# Mutating a minibinder against a Nitrososphaerota histidine kinase domain protein

The starting design was a 79-residue, three-helix minibinder, modelled with its first and third helices against the C-terminal helices of its target, a Nitrososphaerota protein containing a histidine kinase dimerisation/phosphoacceptor domain.

Target sequence: MPVFIDEHFIDADSLNLFKNLINKESESHISTNEMFFNHIQQKLYCILDAPNEQSIRDYHDKFGIKCNLIMQVQQIAFGNQNNSEKLRVIGELAARLAHDLRNPLSVIKNVVEIMESKPRLRIEEKVICYGRLHRAVNRISHQ

Starting binder: SAAFLSRDDIRLLFRAANVLIDFLEDRDDDRRRDRVAELKREVEELADRFNRDDDPDVKRYIAAELLRIMDALIEILQQ

The two are predicted to dock like this:
């Protein structure tokens, strides 16, 4: 499947909305593989698999999102090319991310168990629990 | 990222969201009641879908939505 780069003008406050629209409104013919944001120029660049340029324009038109530029590109890999090395690097990154999530999940579990098992926590104890829960949720969301 | 959460991890997120909802409902705050009820309904709809669908993409979507809902619930709690 051909690979494309497209460009959108989008402010930083709308980035999460754009991501959610793309994730929610997937098409079988188009895959958005990566996004790169330039916060100074307020431009978002997406790497897509699609059959042709027009399909990308039609896809984004459904969301009211305009493409400034669409270019067909070819991915060029650096250094030694083998699938085993790429799979190893991907596996290593996935393992690091899973490990980083483990600590905040343990905090969530401990807080939830305390709150479920105690019918009456003092207000100070509740505030501490909710603070810990908030920080753990933020760590998962922003990792 | 939510992409690496197991099904048991997502069940834990549902439990956490339910604990927050139970606490907010007990506060009997009319100003926030409609918003809390809306978030509760969203959690219930996600739970129903989670129980029906094992697709990894659906799992990732549910996890991300639960985290967003929990942030919203915590924000209400801190007001």
């Amino acid at each position: 499947m051909p690979v494309f780069i497209d460009e959108h003008f989008i402010d930083a406050d709308s980035l999460n909305l754009f991501k959610n629209l793309i994730n929610k409104e997937s098409e079988s013919h188009i895959s958005t593989n990566e996004m790169f944001f330039n916060h100074i120029q307020q431009k978002l660049y997406c790497i897509l698999d699609a059959p042709n340029e027009q399909s990308i324009r039609d896809y984004h038109d459904k969301f009211g999102i305009k493409c400034n530029l669409i270019m067909q590109v070819q991915q060029i890999a650096f250094g030694n090319q083998n699938n085993s090395e790429k799979l190893r690097v991907i596996g290593e990154l996935a393992a690091r991310l899973a490990h980083d999530l483990r600590n905040p999940l343990s905090v969530i579990k401990n807080v939830v168990e305390i709150m479920e098992s105690k019918p009456r926590l003092r207000i100070e104890e509740k505030v501490i629990c909710y603070g810990r829960l908030h920080r753990a949720v933020n760590r998962i969301s922003h990792q | 990222s939510a992409a690496f959460l197991s099904r048991d991890d997502i069940r834990l997120l549902f439990r956490a969201a339910n604990v927050l909802i139970d606490f907010l409902e007990d506060r009997d705050d009319d100003r926030r009641r409609d918003r809390v009820a809306e978030l509760k309904r969203e959690v219930e709809e996600l739970a129903d879908r989670f129980n029906r669908d094992d697709d990894p993409d659906v799992k990732r979507y549910i996890a991300a939505e639960l985290l967003r809902i929990m942030d919203a619930l915590i924000e209400i709690l801190q007001q």

The binder's first helix ran along the target from Leu105 to Glu116 and reached across to Tyr130 and Leu133, while its third covered Tyr130 to Ile140. All structures and effects here came from comparing computer predictions, and none was measured. Each candidate was compared with the reference, the best design up to that point. Mutated positions are always the binder's.

## The first helix and the N-terminal loop

Alanine 3 to isoleucine with phenylalanine 23 to histidine yielded a binder predicted to grip the target far more firmly than the starting design. Position 3, in the loop, had no lasting contact either way. In the first helix, Phe23 had rested against target Tyr130, whereas His23 hydrogen-bonded to it and touched target Met115. The binder's Leu67 and Ile74 also gained contacts with target Val137 and Tyr130, respectively. A polar partner for the tyrosine hydroxyl plausibly helped, though neither mutation was tested alone. This candidate became the reference.

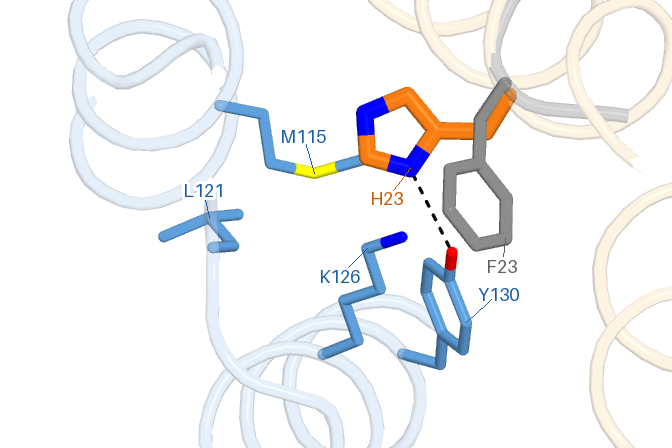
Phenylalanine 23 to histidine near target Met115, Lys126 and Tyr130, with the old side chain gray, the new one orange and target residues blue. Dashes in these pictures mark polar contacts in a single prediction; the text follows the consensus of the predictions, so the two can differ.

With arginine 15 to histidine and leucine 77 to valine, predicted binding deteriorated. His15, in the first helix, still touched target Val112 but traded arginine's salt bridge to target Glu116 for a hydrogen bond. The shorter Val77 still reached target Tyr130, yet its third helix lost contacts, including Asp71's hydrogen bond to target His134. Either the missing charge or that looser helix could have been responsible.

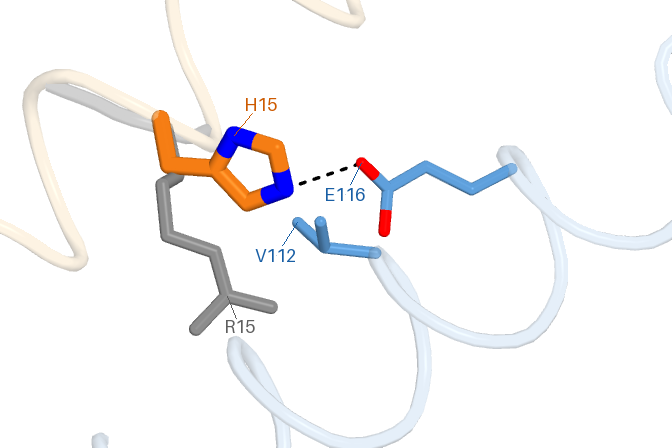
Arginine 15 to histidine beside target Val112 and Glu116.

Incorporating phenylalanine 4 to proline and valine 19 to threonine was expected to reduce affinity sharply. Loop position 4 had no stable contact before or after. Val19, in the first helix, had lain against target Met115 and Glu116, and Thr19 kept only Met115. A hydroxyl may have suited that greasy spot poorly, or proline may have constrained the loop.

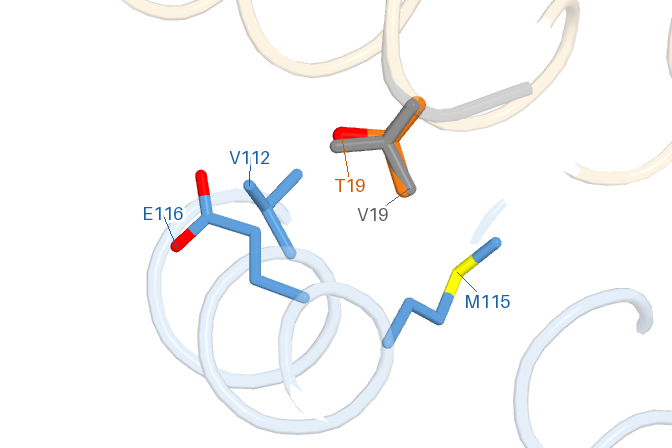
Valine 19 to threonine among target Val112, Met115 and Glu116.

The model's output for leucine 20 to valine with aspartate 71 to asparagine was essentially unaltered binding. Val20, in the first helix, only grazed target Leu133, where leucine had packed, and Asn71, in the third, lost the hydrogen bond to target His134. The binder shifted, and new contacts, including its Leu5 with target Ile140, may have compensated. The reference stayed.

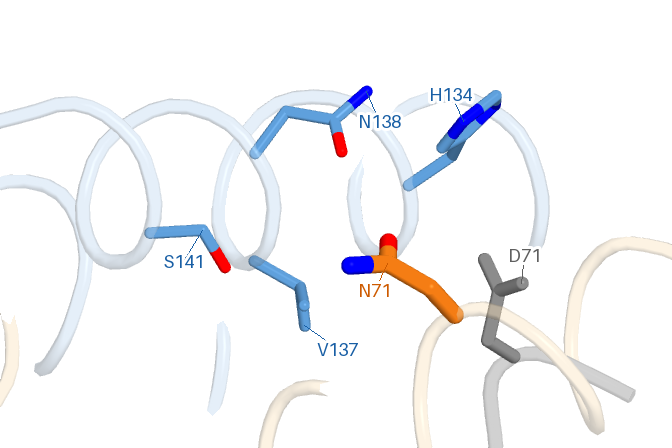
Aspartate 71 to asparagine near target His134, Val137, Asn138 and Ser141.

Leucine 20 to phenylalanine with histidine 23 to threonine yielded a binder predicted to hold on far less firmly. It could not be placed reliably, so its contacts were unknown. A bulky ring may have crowded target Leu133, and threonine may have been too short to reach target Tyr130 as histidine had.

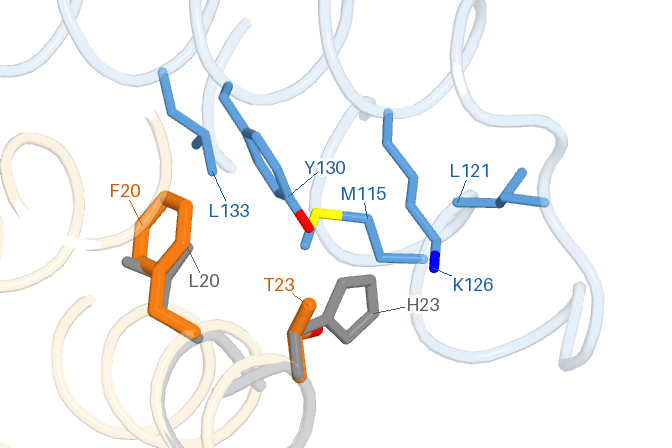
Leucine 20 to phenylalanine and histidine 23 to threonine, overlaid on the reference pose near target Met115, Tyr130 and Leu133.

With leucine 5 to phenylalanine and arginine 32 to phenylalanine, computed binding improved. The binder shifted, and loop position 5 moved from target Leu105 to Ile140, a nonpolar surface suited to an aromatic ring. Position 32, in a loop, had no lasting contact either way. That made Phe5 the likelier contributor, but both mutations went into the new reference.

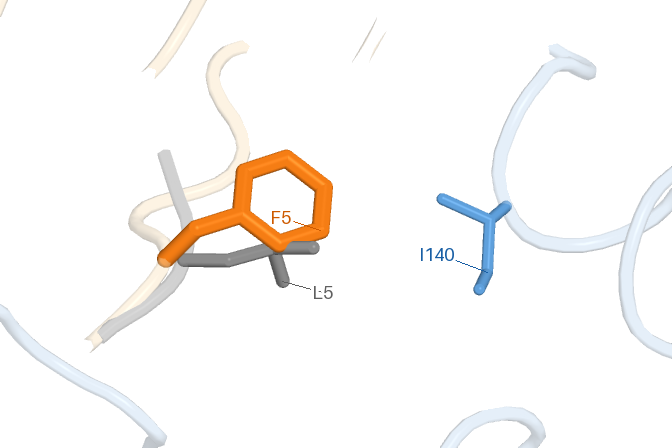
Leucine 5 to phenylalanine beside target Ile140.

## The edges of the interface

Incorporating phenylalanine 4 to asparagine and aspartate 22 to arginine was not expected to alter affinity appreciably. In the reference's new pose, Phe4 had touched target Ile10 and Ser14, and asparagine let both go. Arg22, in the first helix, merely brushed target Met115 and Glu116, where aspartate had made no firm contact. The binder's Ile3 picked up target Gln143, so small gains and losses may have cancelled. Neither mutation was kept.

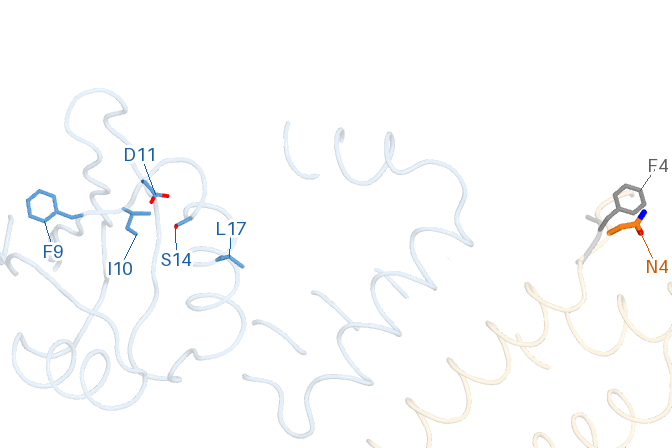
Phenylalanine 4 to asparagine near target Phe9, Ile10 and Ser14.

For arginine 49 to leucine with glutamate 75 to alanine, the model indicated about the same binding. The pose moved, but neither position, in the second and third helices respectively, engaged the target before or after. The reference stood.

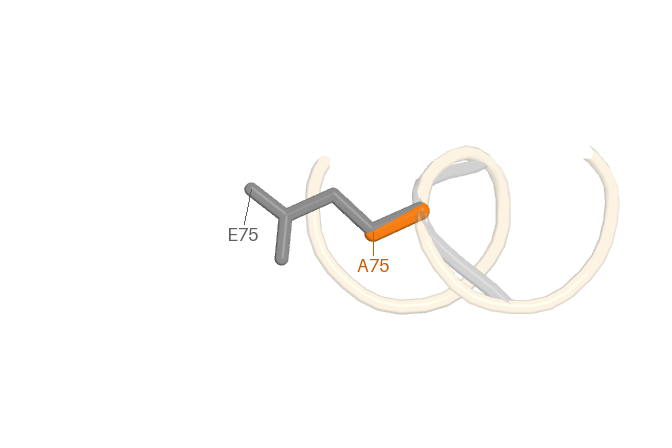
Glutamate 75 to alanine, with no target residue close enough to draw.

Phenylalanine 4 to methionine with leucine 20 to alanine yielded a binder predicted to grip about as firmly as the reference. Met4 gave up target Ile10 and Ser14, Ala20 gave up target Tyr130 and Leu133, and the binder's Asp71 lost its hydrogen bond. As the pose adjusted, the binder's Leu12 and Val19 reached target Leu105 and Val112, respectively, perhaps making up the difference. The reference was retained.

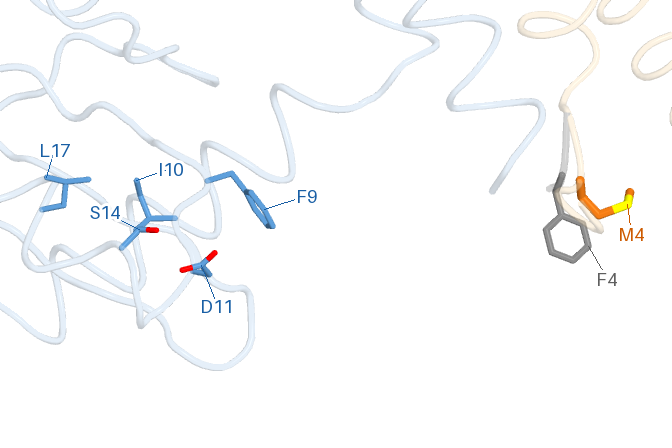
Phenylalanine 4 to methionine near target Phe9, Ile10 and Ser14.

## Around the target's Tyr130

With histidine 23 to leucine and proline 56 to histidine, predicted binding fell steeply. Leucine could not hydrogen-bond to target Tyr130 and scarcely touched it or target Met115. His56, at the start of the third helix, lost proline's contact with target Asp13, and the binder shifted. Losing the polar group at 23 was a plausible cause, though not an isolated one.

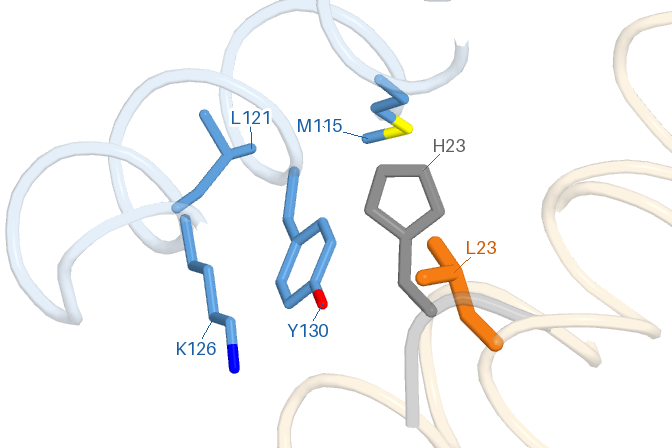
Histidine 23 to leucine among target Met115, Lys126 and Tyr130.

Incorporating serine 6 to threonine and histidine 23 to methionine was expected to reduce affinity greatly. Loop position 6 stayed clear of the target. In a shifted pose, Met23 lay against target Met115, Lys126 and Tyr130, but the hydrogen bond was gone. Nonpolar contact apparently could not replace it.

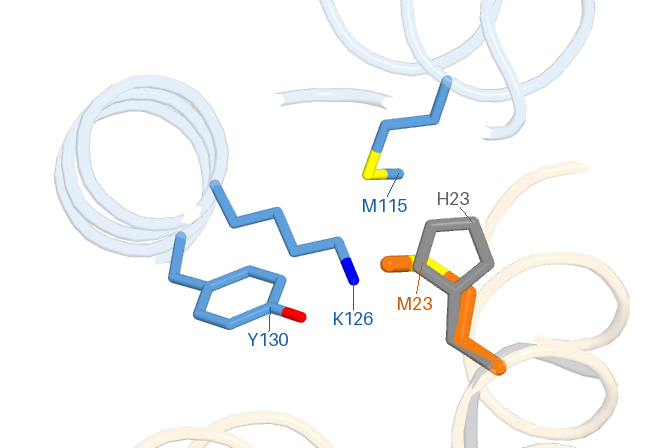
Histidine 23 to methionine among target Met115, Lys126 and Tyr130.

The model's output for lysine 59 to proline with isoleucine 74 to serine was impaired binding. Both sat in the third helix, and the pose moved. Pro59 lost lysine's salt bridge to target Asp11 and may have strained the helix. Ile74 had covered target Tyr130, Leu133 and His134, whereas the small, polar serine reached only His134. Either mutation could have accounted for the decline.

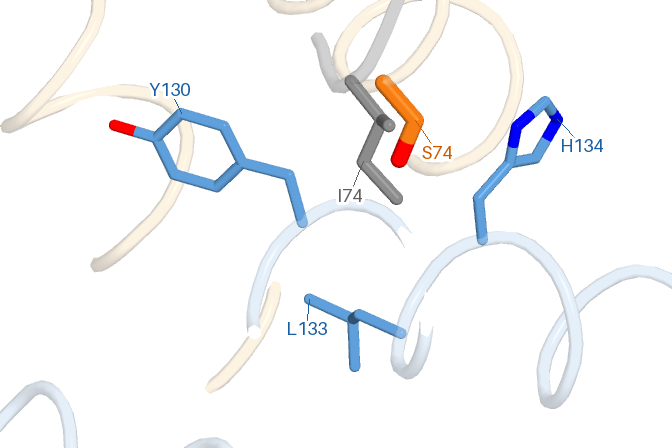
Isoleucine 74 to serine beside target Tyr130, Leu133 and His134.

## Along the target's Ile108 and Lys109

Isoleucine 3 to tyrosine with leucine 12 to isoleucine yielded a binder whose predicted grip matched the reference's. The pose shifted, and position 3 swapped target Lys66 for Ile140 and Gln143. Ile12, in the first helix, kept leucine's contacts with target Ile108 and Lys109, as might be expected of an isomer. Neither mutation was carried forward.

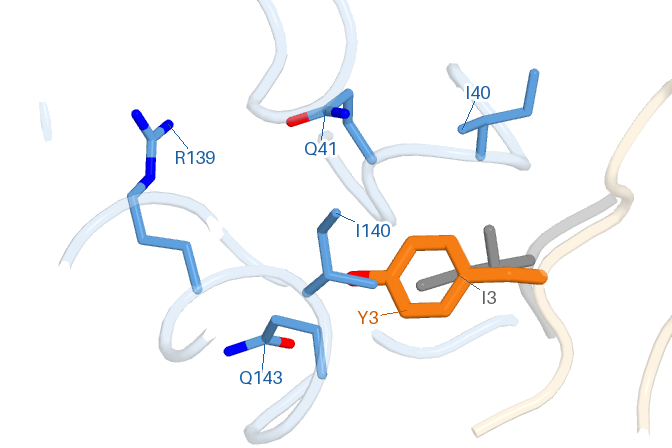
Isoleucine 3 to tyrosine near target Arg139, Ile140 and Gln143.

With serine 1 to alanine and leucine 12 to methionine, modelled binding deteriorated. Ala1 lost only serine's faint contacts with target Lys66 and Gln143, and Met12 still lay against target Ile108 and Lys109. The contacts did not explain the drop, although flexible methionine may have fitted less snugly than a branched side chain.

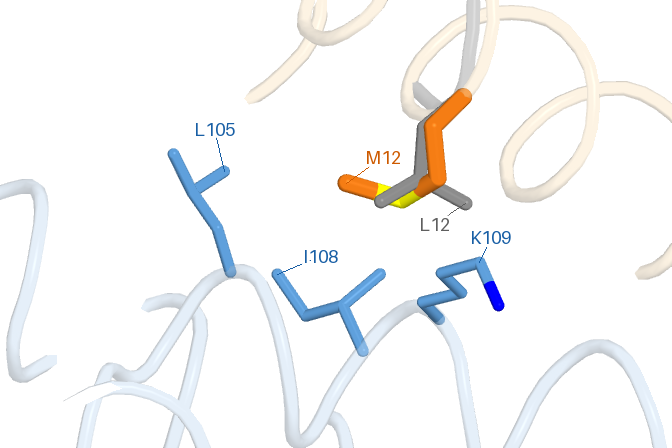
Leucine 12 to methionine beside target Leu105, Ile108 and Lys109.

## The end of the first helix and the binder's outer surface

Incorporating aspartate 22 to arginine and histidine 23 to aspartate was expected to boost affinity. Asp23 gave up target Met115 but kept the hydrogen bond to target Tyr130 and added a salt bridge to target Lys126. With the pose shifted, Arg22 hydrogen-bonded to the backbone of target Met115 and lay against target Pro119, neither of which Asp22 had done. Arg22 had brought no net gain earlier alongside His23 and Asn4, so the two new residues may have worked together. This candidate became the reference.

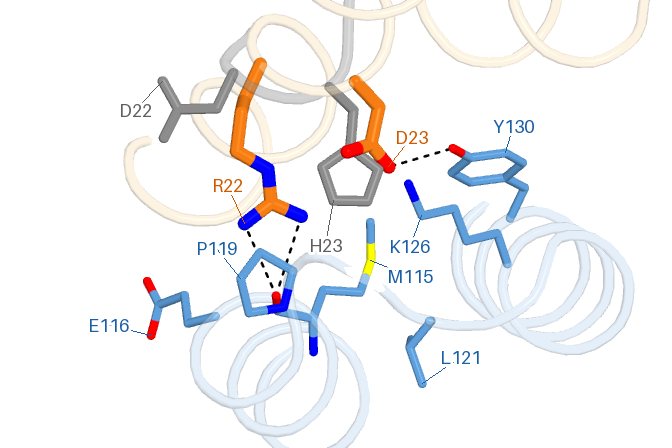
Aspartate 22 to arginine and histidine 23 to aspartate near target Met115, Pro119, Lys126 and Tyr130.

For aspartate 55 to serine with aspartate 57 to glutamate, the model indicated little change in binding. Both positions, where a loop entered the third helix, stayed clear of the target despite a shift in pose. The reference was unchanged.

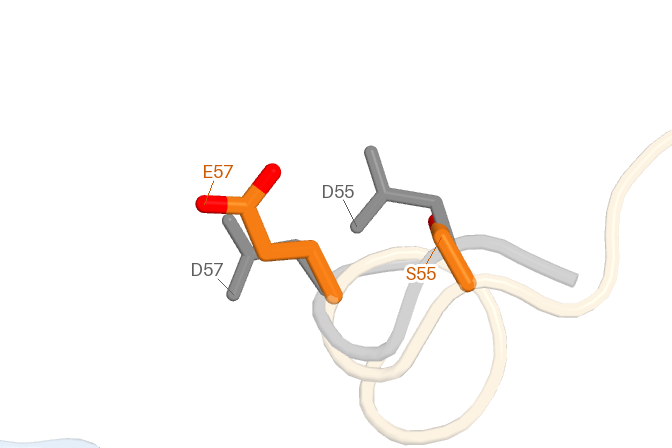
Aspartate 55 to serine and aspartate 57 to glutamate, with no target residue close enough to draw.

Serine 6 to threonine with aspartate 23 to histidine yielded a binder predicted to grip less firmly. His23 still hydrogen-bonded to target Tyr130, but the salt bridge to target Lys126 vanished, and the binder's Arg22 left target Pro119. Since position 6 again made no lasting contact, this pointed to the value of aspartate's charge, though an indirect effect of Thr6 remained possible.

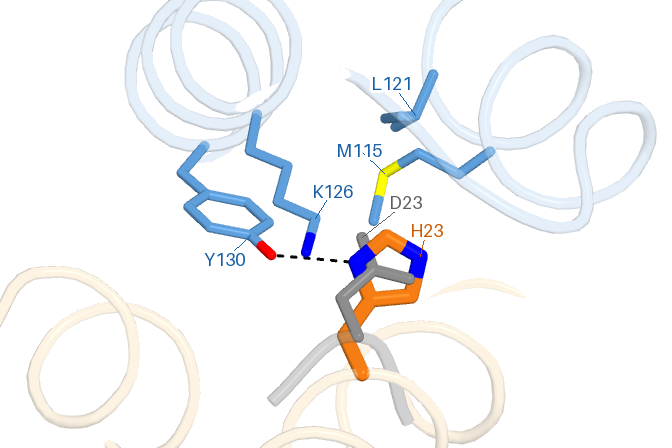
Aspartate 23 to histidine among target Met115, Lys126 and Tyr130.

With alanine 17 to serine and valine 36 to threonine, predicted binding held steady. Neither position, in the first and second helices respectively, engaged the target before or after. The binder's Ile74 regained target Tyr130 without evident benefit, and the reference stayed.

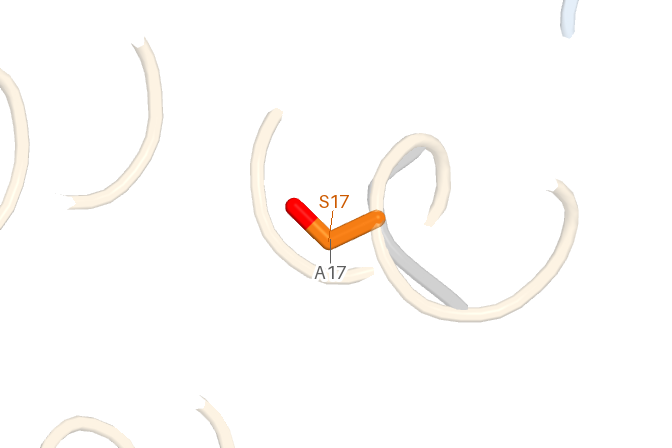
Alanine 17 to serine, with no target residue close enough to draw.

## What this target wants from a binder

The best design carried Ile3, Phe5, Arg22, Asp23 and Phe32. Its interface was modelled with confidence, and its predicted binding was far better than the starting design's.

Final binder: SAIFFSRDDIRLLFRAANVLIRDLEDRDDDRFRDRVAELKREVEELADRFNRDDDPDVKRYIAAELLRIMDALIEILQQ

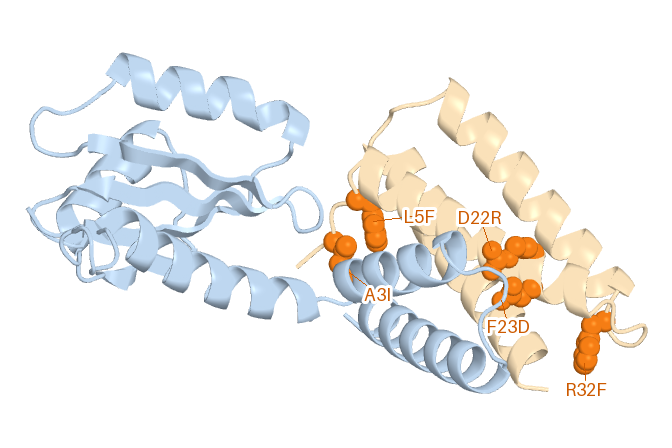
The final complex, with the target pale blue, the binder pale orange and side chains that differ from the start as orange spheres.

Mutations came in pairs, so preferences at single positions remained inferences. The clearest was at binder position 23, where the predictions favored a hydrogen bond to target Tyr130, ideally from an aspartate that also paired with target Lys126. They also favored Arg22 beside it, reaching the target's Met115 backbone, and Arg15 opposite target Glu116.

Elsewhere, the favored designs were largely nonpolar at the interface. The binder's Phe5 met target Ile140, its Leu12 covered target Ile108, Lys109 and Val112, and its Val19 met target Met115. Its Leu67, Met70, Ile74 and Leu77 lined the target helix from Ile140 back to Tyr130. Isoleucine was tolerated at binder position 12, as were smaller side chains at 20 and loss of the hydrogen bond from 71.

The predictions argued against nonpolar residues at binder position 23. More tentatively, they disfavored phenylalanine at 20 with threonine at 23, methionine at 12, histidine at 15, valine at 77, polar replacements at 19 and 74, and prolines at 4 and 59.